Designing a minibinder against an Acinetobacter BLUF domain protein

A tyrosine on a loop, offering both an aromatic face and a hydroxyl, is the most distinctive residue of this site on a BLUF domain-containing protein from Acinetobacter. Around it lie a strand, further loops and a helical surface of leucines and arginines. All structures and effects on binding described here come from computational prediction rather than measurement.

Target sequence: MMFQLCYVSTSASSENEILMDLRDILGEARDFNVQHDITGVLYFADKYFFQCLEGDEDAIKILYEKLKNDKRHYELRNFQPKTIQTAHFSKWAMKYVNRSGDVHDYFKSLGLDGFQPYELKDEEIDHFLVKLYELNADQV

Starting binder, 90 residues: DKDEEKRYMKIGLKFVKKTAEKINKILEEKIKSSKDEKSTKKYKDLRQDFFFITLNILDAADRGDFEEFKSAFADFKKKSSELLEYLRSQ

Computed backbone of the complex, before any changes:
Amino acid sequence: MMFQLCYVSTSASSENEILMDLRDILGEARDFNVQHDITGVLYFADKYFFQCLEGDEDAIKILYEKLKNDKRHYELRNFQPKTIQTAHFSKWAMKYVNRSGDVHDYFKSLGLDGFQPYELKDEEIDHFLVKLYELNADQV
Amino acid sequence: DKDEEKRYMKIGLKFVKKTAEKINKILEEKIKSSKDEKSTKKYKDLRQDFFFITLNILDAADRGDFEEFKSAFADFKKKSSELLEYLRSQ
């Protein structure tokens, strides 16, 4: 049995800081997630983050408390956590939402102007996750 | 030789930093001086795309992945040159 937690947040980084902050986040998250067998995906664009995390419940809860105290983002909103049978992501990765890419197009199909993760409704999250599983299955 | 790979990446990162500072300065000037919404969005989109081109190289270097670094650096050189030419024509 594995735990799945999804959240959205807003980057607090200034335009001058964002590249360095994203680089730091990549390194810190990769280290922690590999050590604790946490997999998933972190999407970024237009100052917004969306992350899906899968793994041991206690490890993810510890990580999420760290994320809530991380000053590089704010206004965290999590979706209902789930218990899943097996992980859908084989590793953890950070990805940019390309303006011509499938994640951007998914939001356009909902009538949104590109990557707007705060606008995902509770009934839409499961369909979005299925799309993310497909997109990330081919990338390892 | 791992020492040669690290030296190559260090030299490449210096080029990336210098080039990125130049491009970012030009993009900031274009965004600041832009008078209409379409032009402002265009330059902001180019800036965001360029951030991720730069991040790919930094990430490869942080992971010590020399082959990925070489590929990302070649892409950076091509795309930064094209972007500079485009921006100067504006």

The starting binder meets the target with its second helix, resting Phe52 against that tyrosine, Tyr96. Every change below is made in the binder, and each mutant is built on and compared with the parent, meaning the best design so far.

1. Is Ala20Tyr worth pursuing for binding? Yes, it is predicted to bind better. Ala20, on the binder's first helix, has no lasting contact with the target, whereas tyrosine reaches target Leu19. Covering that leucine with a ring plausibly extends the hydrophobic interface. Binder Gln48 also gains a hydrogen bond to the backbone of target Val97, although binder Glu28 comes close to the like-charged target Glu15. This mutant becomes the parent.

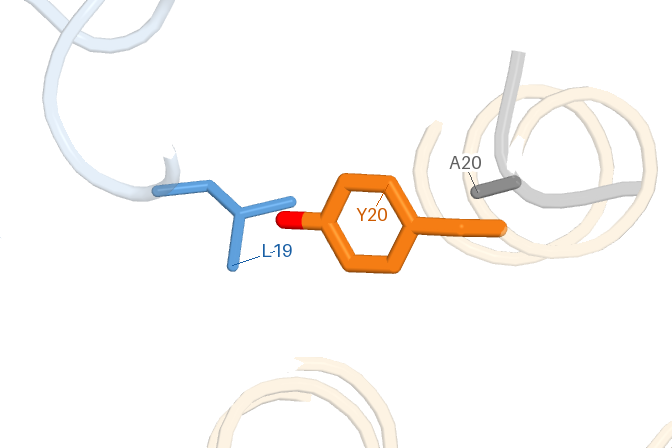
Ala20Tyr beside target Leu19, with the old side chain in gray, the new one in orange and target residues in blue. Throughout, dashed lines are the polar contacts of just the one model drawn; some don't hold up in repeat predictions, and the text doesn't count them.

2. Is Leu55Ile + Arg63Asn worth synthesizing if the goal is tighter binding? No, it is predicted to bind far worse. Leu55, in the middle of the second helix, nestles among target Leu19, Leu22, Arg23 and Leu26; isoleucine keeps only Leu26. Further along, Asn63 gives up an electrostatically awkward contact with target Arg30 and just grazes target Val34. The binder shifts, and its Tyr20 leaves target Leu19. Isoleucine branches close to the backbone and may fit this hollow poorly, but the two changes cannot be judged separately. The parent stays.

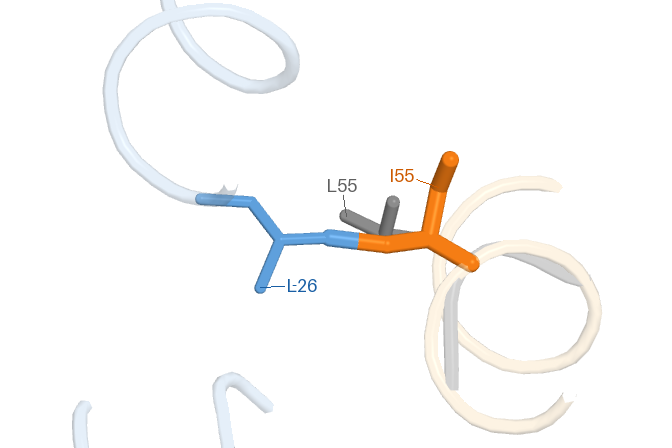
Leu55Ile near target Leu26, with the old binder laid onto the new pose.

3. How does Phe51Asn + Phe52Ala + Asp59Gln affect binding? The predicted effect is roughly neutral. On the second helix, Phe51 covers target Ile18, Leu19 and Leu22, while asparagine only brushes the first two. Ala52 keeps target Tyr96 but loses Phe44, and Gln59 keeps target Leu26 but loses the salt bridge to Arg30. The binder resettles, with its Asp49 replacing its Asp45 as the partner of target Arg99. That rearrangement may compensate, but it seems neither phenylalanine is indispensable. The changes are not kept.

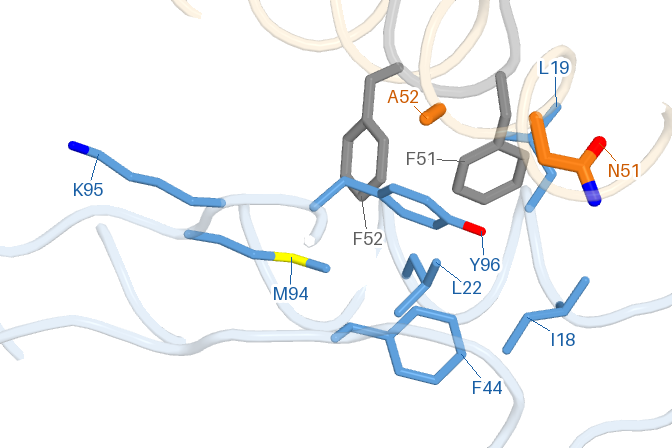
Phe51Asn and Phe52Ala among target Ile18, Leu19, Leu22, Phe44 and Tyr96.

4. Is Gln48Thr + Arg63Thr expected to raise or lower affinity? It is expected to lower it sharply. In the parent, Gln48 reaches from the second helix to the backbone of target Val97, and Arg63 lies against target Arg30. The mutant cannot be placed reliably on the target, so its contacts are unknown. Threonine is short and less suited to a helix, which could matter at either position. The parent is retained.

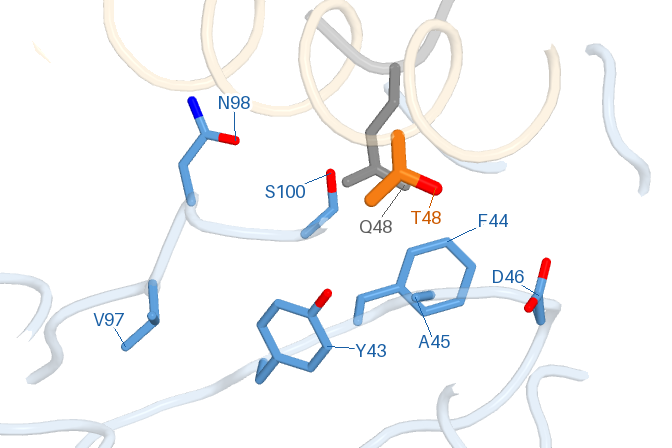
Gln48Thr near target Phe44, Ala45, Asp46 and Val97.

5. Does Asp49Asn + Asp62Glu merit pursuing for binding? No, predicted binding is far worse. Both positions are on the second helix, where Asp49 lightly touches target Tyr96 and Asn98, and Asp62 forms a salt bridge with target Arg23. No trustworthy pose emerges for the mutant. Removing one negative charge and lengthening the reach of another might upset the fit to this arginine-rich site, but the contacts cannot establish that. Both aspartates stay.

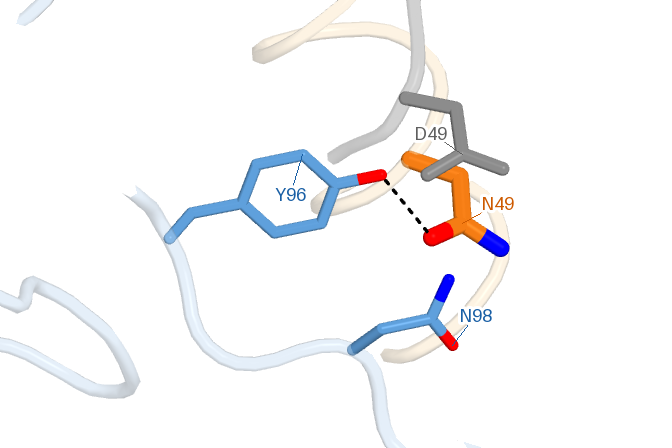
Asp49Asn beside target Tyr96 and Asn98.

6. Would Leu58Val be worth making for tighter binding? No, the prediction is much weaker binding. Leu58, on the second helix, lies against target Leu19 and Arg23, and valine touches the same residues. Binder Gln48 loses its hydrogen bond to target Val97, but the contacts do little to explain so large a drop. Valine may fill the space less fully or support the helix less well. Because this is a lone change, the preference for leucine belongs to this position, and the parent keeps it.

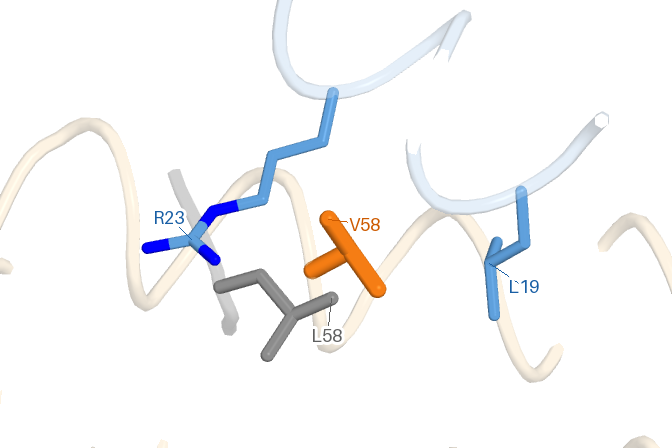
Leu58Val against target Leu19 and Arg23.

7. What effect does Phe51Lys + Leu55Ala + Asp59Val have on binding? An unfavourable one: predicted binding suffers. Lys51 still touches target Ile18 and Leu19 and adds a salt bridge and a backbone hydrogen bond with Glu15, but loses Leu22. Ala55 gives up target Leu19 and Leu26. Val59 contacts target Arg23 and Leu26 but cannot pair with Arg30. The pose shifts, taking binder Leu58 off target Leu19. The new polar bonds apparently fail to repay the thinner hydrophobic packing, and the mutant is set aside.

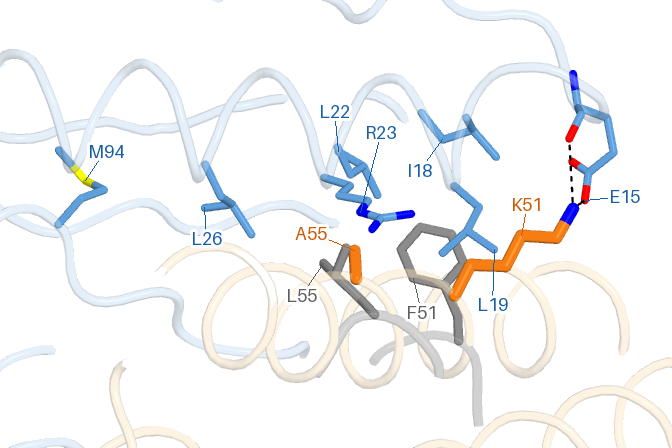
Leu55Ala and Phe51Lys facing target Glu15, Ile18, Leu19, Leu22, Arg23 and Leu26.

8. Should Phe51Leu + Ser71Lys enhance or reduce affinity? It is expected to enhance it greatly. Leu51 touches target Ile18, Leu19 and Leu22, just as phenylalanine does, while position 71, on the third helix, stays clear of the target with either residue. Binder Arg47 now leans on target Glu15, and binder Asp49 gains a salt bridge with target Arg99. A smaller, more flexible hydrophobic side chain may let the helix seat better, though a contribution from Lys71 cannot be excluded. Both changes pass into the new parent.

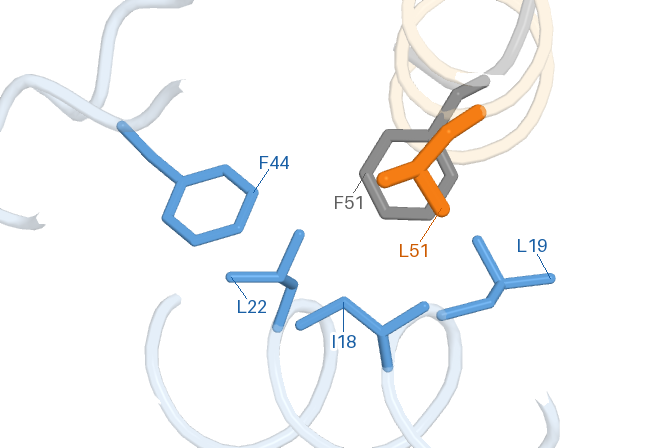
Phe51Leu among target Ile18, Leu19, Leu22 and Phe44.

9. Is Asn24Ile worth taking further? Not for binding, which is predicted to be about unchanged. Neither residue at this first-helix position holds a contact with the target, so the added hydrophobic surface has nothing to cover. The salt bridge from binder Asp49 to target Arg99 disappears at little apparent cost. The change is dropped.

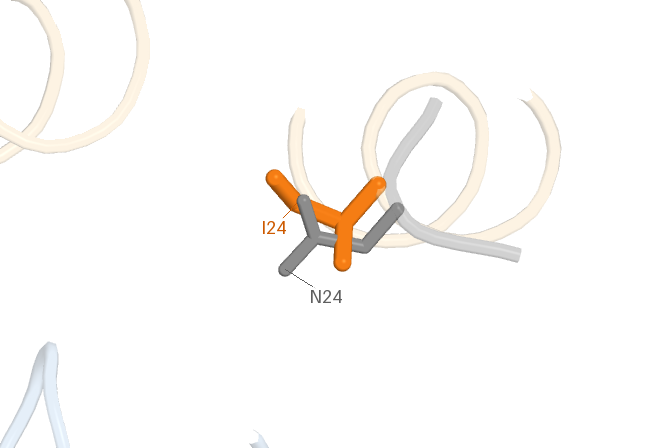
Asn24Ile, with no target residue close enough to be drawn.

10. Is Lys25Thr + Ser33Asn + Phe52Asp worth synthesizing for a tighter binder? Probably not; modelled binding looks much the same. Positions 25 and 33, on the first helix, are out of contact before and after. Asp52 gives up phenylalanine's packing against target Phe44, but hydrogen bonds to Tyr96 and the Arg99 backbone and lies against Tyr96 and Asn98. Binder Gln48 moves its backbone hydrogen bond from target Asp46 to Phe44. Polar bonds to the loop seem to make an even trade for the ring, and the parent stays.

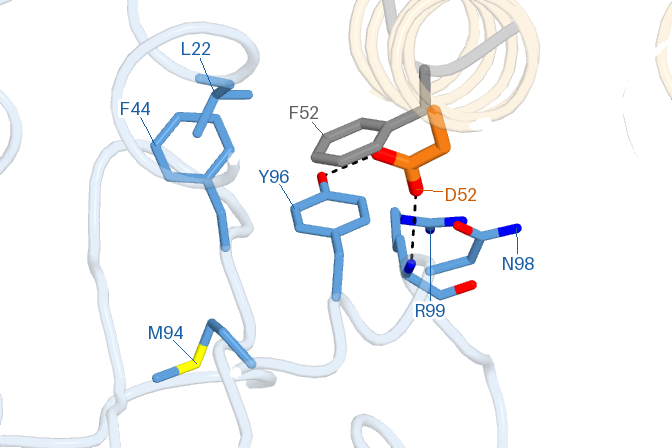
Phe52Asp near target Phe44, Tyr96, Asn98 and Arg99.

11. How would Gln48Glu + Leu55Asn alter binding? Very unfavourably, according to the prediction. In this parent, Gln48 touches target Ala45 and Tyr96 and hydrogen bonds to Asp46, while Leu55 rests on target Leu22 and Arg23. The mutant has no dependable pose, so any explanation is tentative. Glutamate cannot donate hydrogen bonds as glutamine does and would bring a negative charge toward target Asp46, while asparagine would put a polar group on a hydrophobic patch. Either could be responsible, and neither is kept.

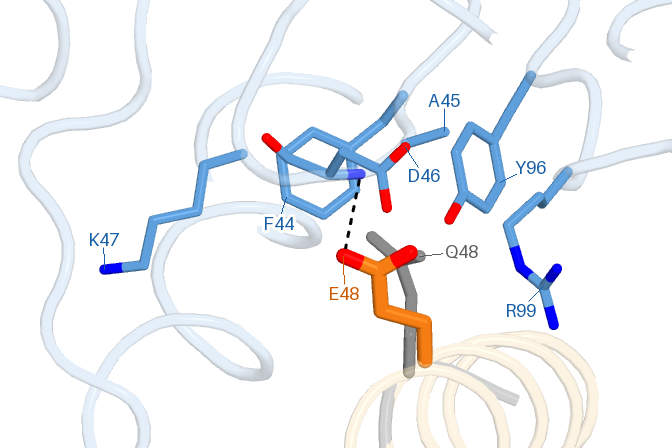
Gln48Glu near target Phe44, Ala45, Asp46, Tyr96 and Arg99.

12. Is Lys41Ile expected to strengthen or weaken binding? It is expected to do neither appreciably. Position 41 lies early in the second helix, where neither lysine nor isoleucine steadily touches the target. The salt bridge between binder Asp49 and target Arg99 lapses again, which suggests that it carries little weight. The parent keeps its lysine.

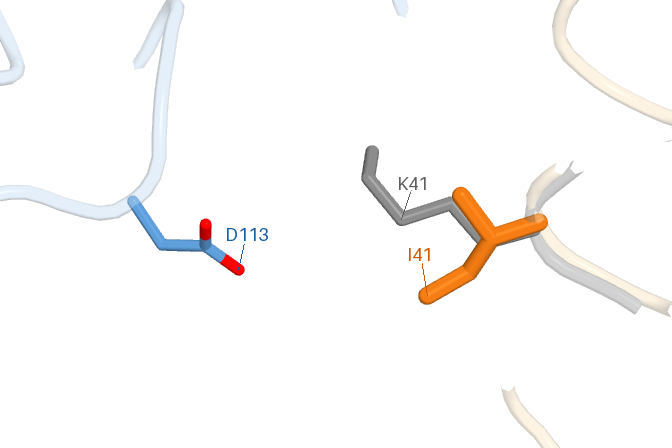
Lys41Ile with target Asp113 nearby.

13. Is Leu13Gln + Phe52Asp + Ala72His worth pursuing? Yes, its predicted binding is better. Leu13, on the first helix, makes no regular contact, but glutamine hydrogen bonds to target Arg23. Asp52 again trades packing on target Phe44 for hydrogen bonds to Tyr96 and the Arg99 backbone. Position 72, on the third helix, remains out of contact. Binder Lys17 now reaches target Met20, though it also nears the like-charged Arg23, and binder Gln48 bonds to the target Phe44 backbone. Since Phe52Asp brings no gain in mutant 10, Gln13 is a plausible contributor, but it is not tested alone. All three changes enter the new parent.

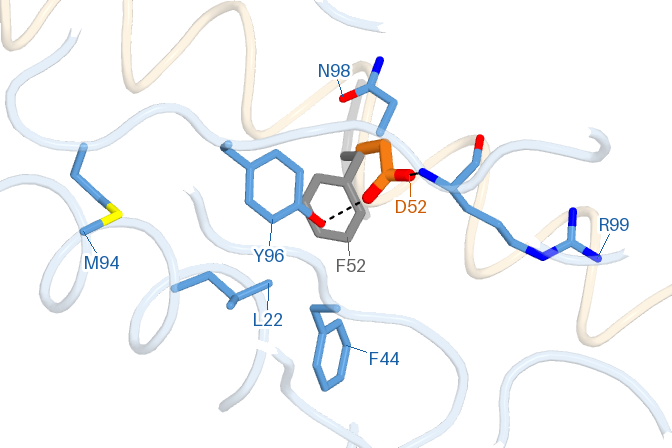
Phe52Asp beside target Leu22, Phe44, Tyr96, Asn98 and Arg99.

14. Is Lys25Thr + Ser33Asn worth making if tighter binding is the aim? Probably not, as computed binding hardly moves. Both first-helix positions stay off the target. This also suggests that the pair is not masking an effect of Phe52Asp in mutant 10, although the parents differ. The pair is left out.

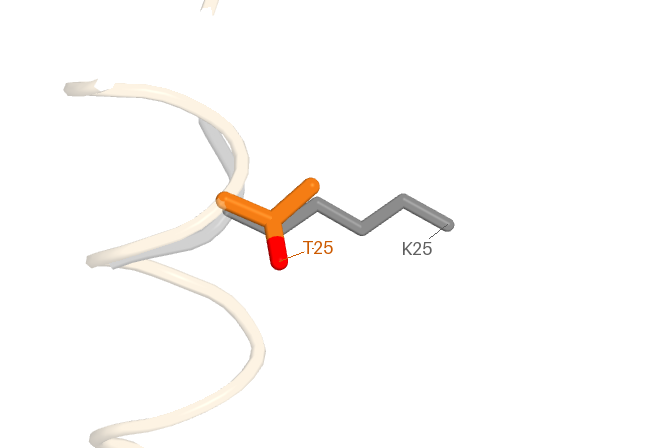
Lys25Thr, which has no target residue near enough to show.

15. What does Lys17Ile + Asn24Ile do to binding? The modelled effect is about neutral. On the first helix, Ile17 keeps the contact with target Met20 and removes the positive charge near Arg23, while Ile24 loses asparagine's faint touch on target Glu15. Binder Asp45 gains a backbone hydrogen bond with target Arg99. Relieving the repulsion brings no evident benefit, perhaps because water screens charges at the rim. The parent stands.

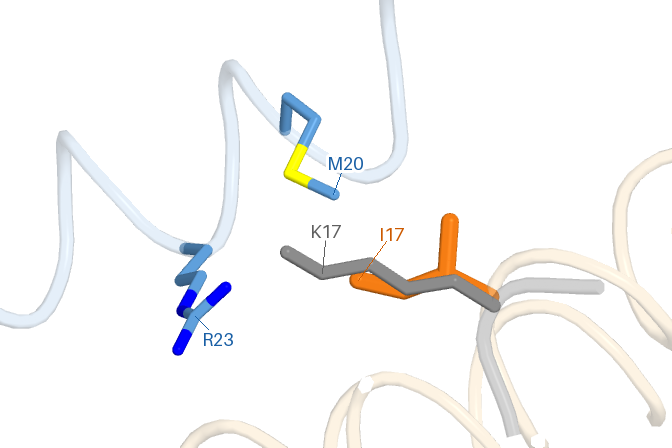
Lys17Ile beside target Met20 and Arg23.

16. Is Asn24Ile + Thr54Ser likely to increase or decrease affinity? Neither, to any clear degree, is expected. Here Ile24 rests against target Glu15, which asparagine only skims. On the second helix, Ser54 keeps threonine's contact with target Leu19 despite lacking its methyl group. Binder Tyr20 gains a hydrogen bond to the target Glu15 backbone, while binder Gln13 loses its bond to target Arg23. These small exchanges may cancel, and the changes are not adopted.

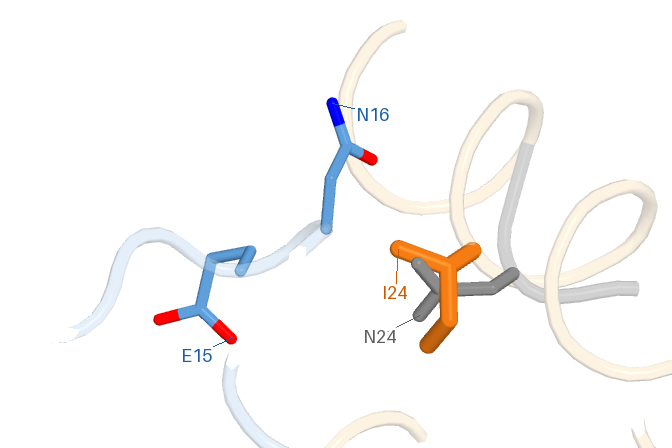
Asn24Ile near target Glu15 and Asn16.

The best design overall is mutant 13, which carries Leu13Gln + Ala20Tyr + Phe51Leu + Phe52Asp + Ser71Lys + Ala72His. It is predicted to bind far better than the starting design, and its interface is modelled with confidence.

Final binder: DKDEEKRYMKIGQKFVKKTYEKINKILEEKIKSSKDEKSTKKYKDLRQDFLDITLNILDAADRGDFEEFKKHFADFKKKSSELLEYLRSQ

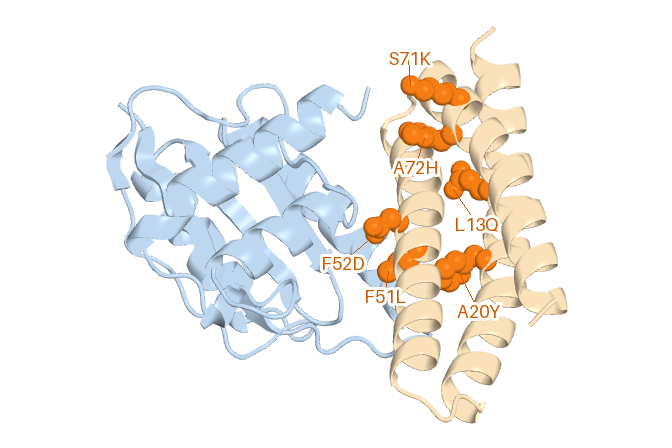
The whole final complex, with the target in pale blue, the binder in pale orange and side chains that differ from the start as orange spheres.

What does this target want from a binder? The predictions favor leucines at binder positions 51, 55 and 58, covering target Ile18, Leu19, Leu22, Leu26 and the stem of Arg23, with Tyr20 adding cover from the first helix. The evidence is most direct for Tyr20 and Leu58, each tested by a lone change.

Around that core, the favored design is polar. Binder Gln48 bonds to the target backbone, and Asp52 bonds to target Tyr96, though phenylalanine seems to serve about as well there. Binder Asp45 and Asp49 pair with target Arg99, Asp59 with target Arg30, and Arg47 with target Glu15, while binder Asp62 and Gln13 engage target Arg23. Some of these links come and go at little predicted cost.

The predictions argue against valine at binder position 58. They also warn against replacing Leu55, Gln48 or Arg63, or altering Asp49 and Asp62 together, although those losses all come from combined changes. Adding isoleucine at the rim, at binder positions 17, 24 or 41, brings no predicted gain.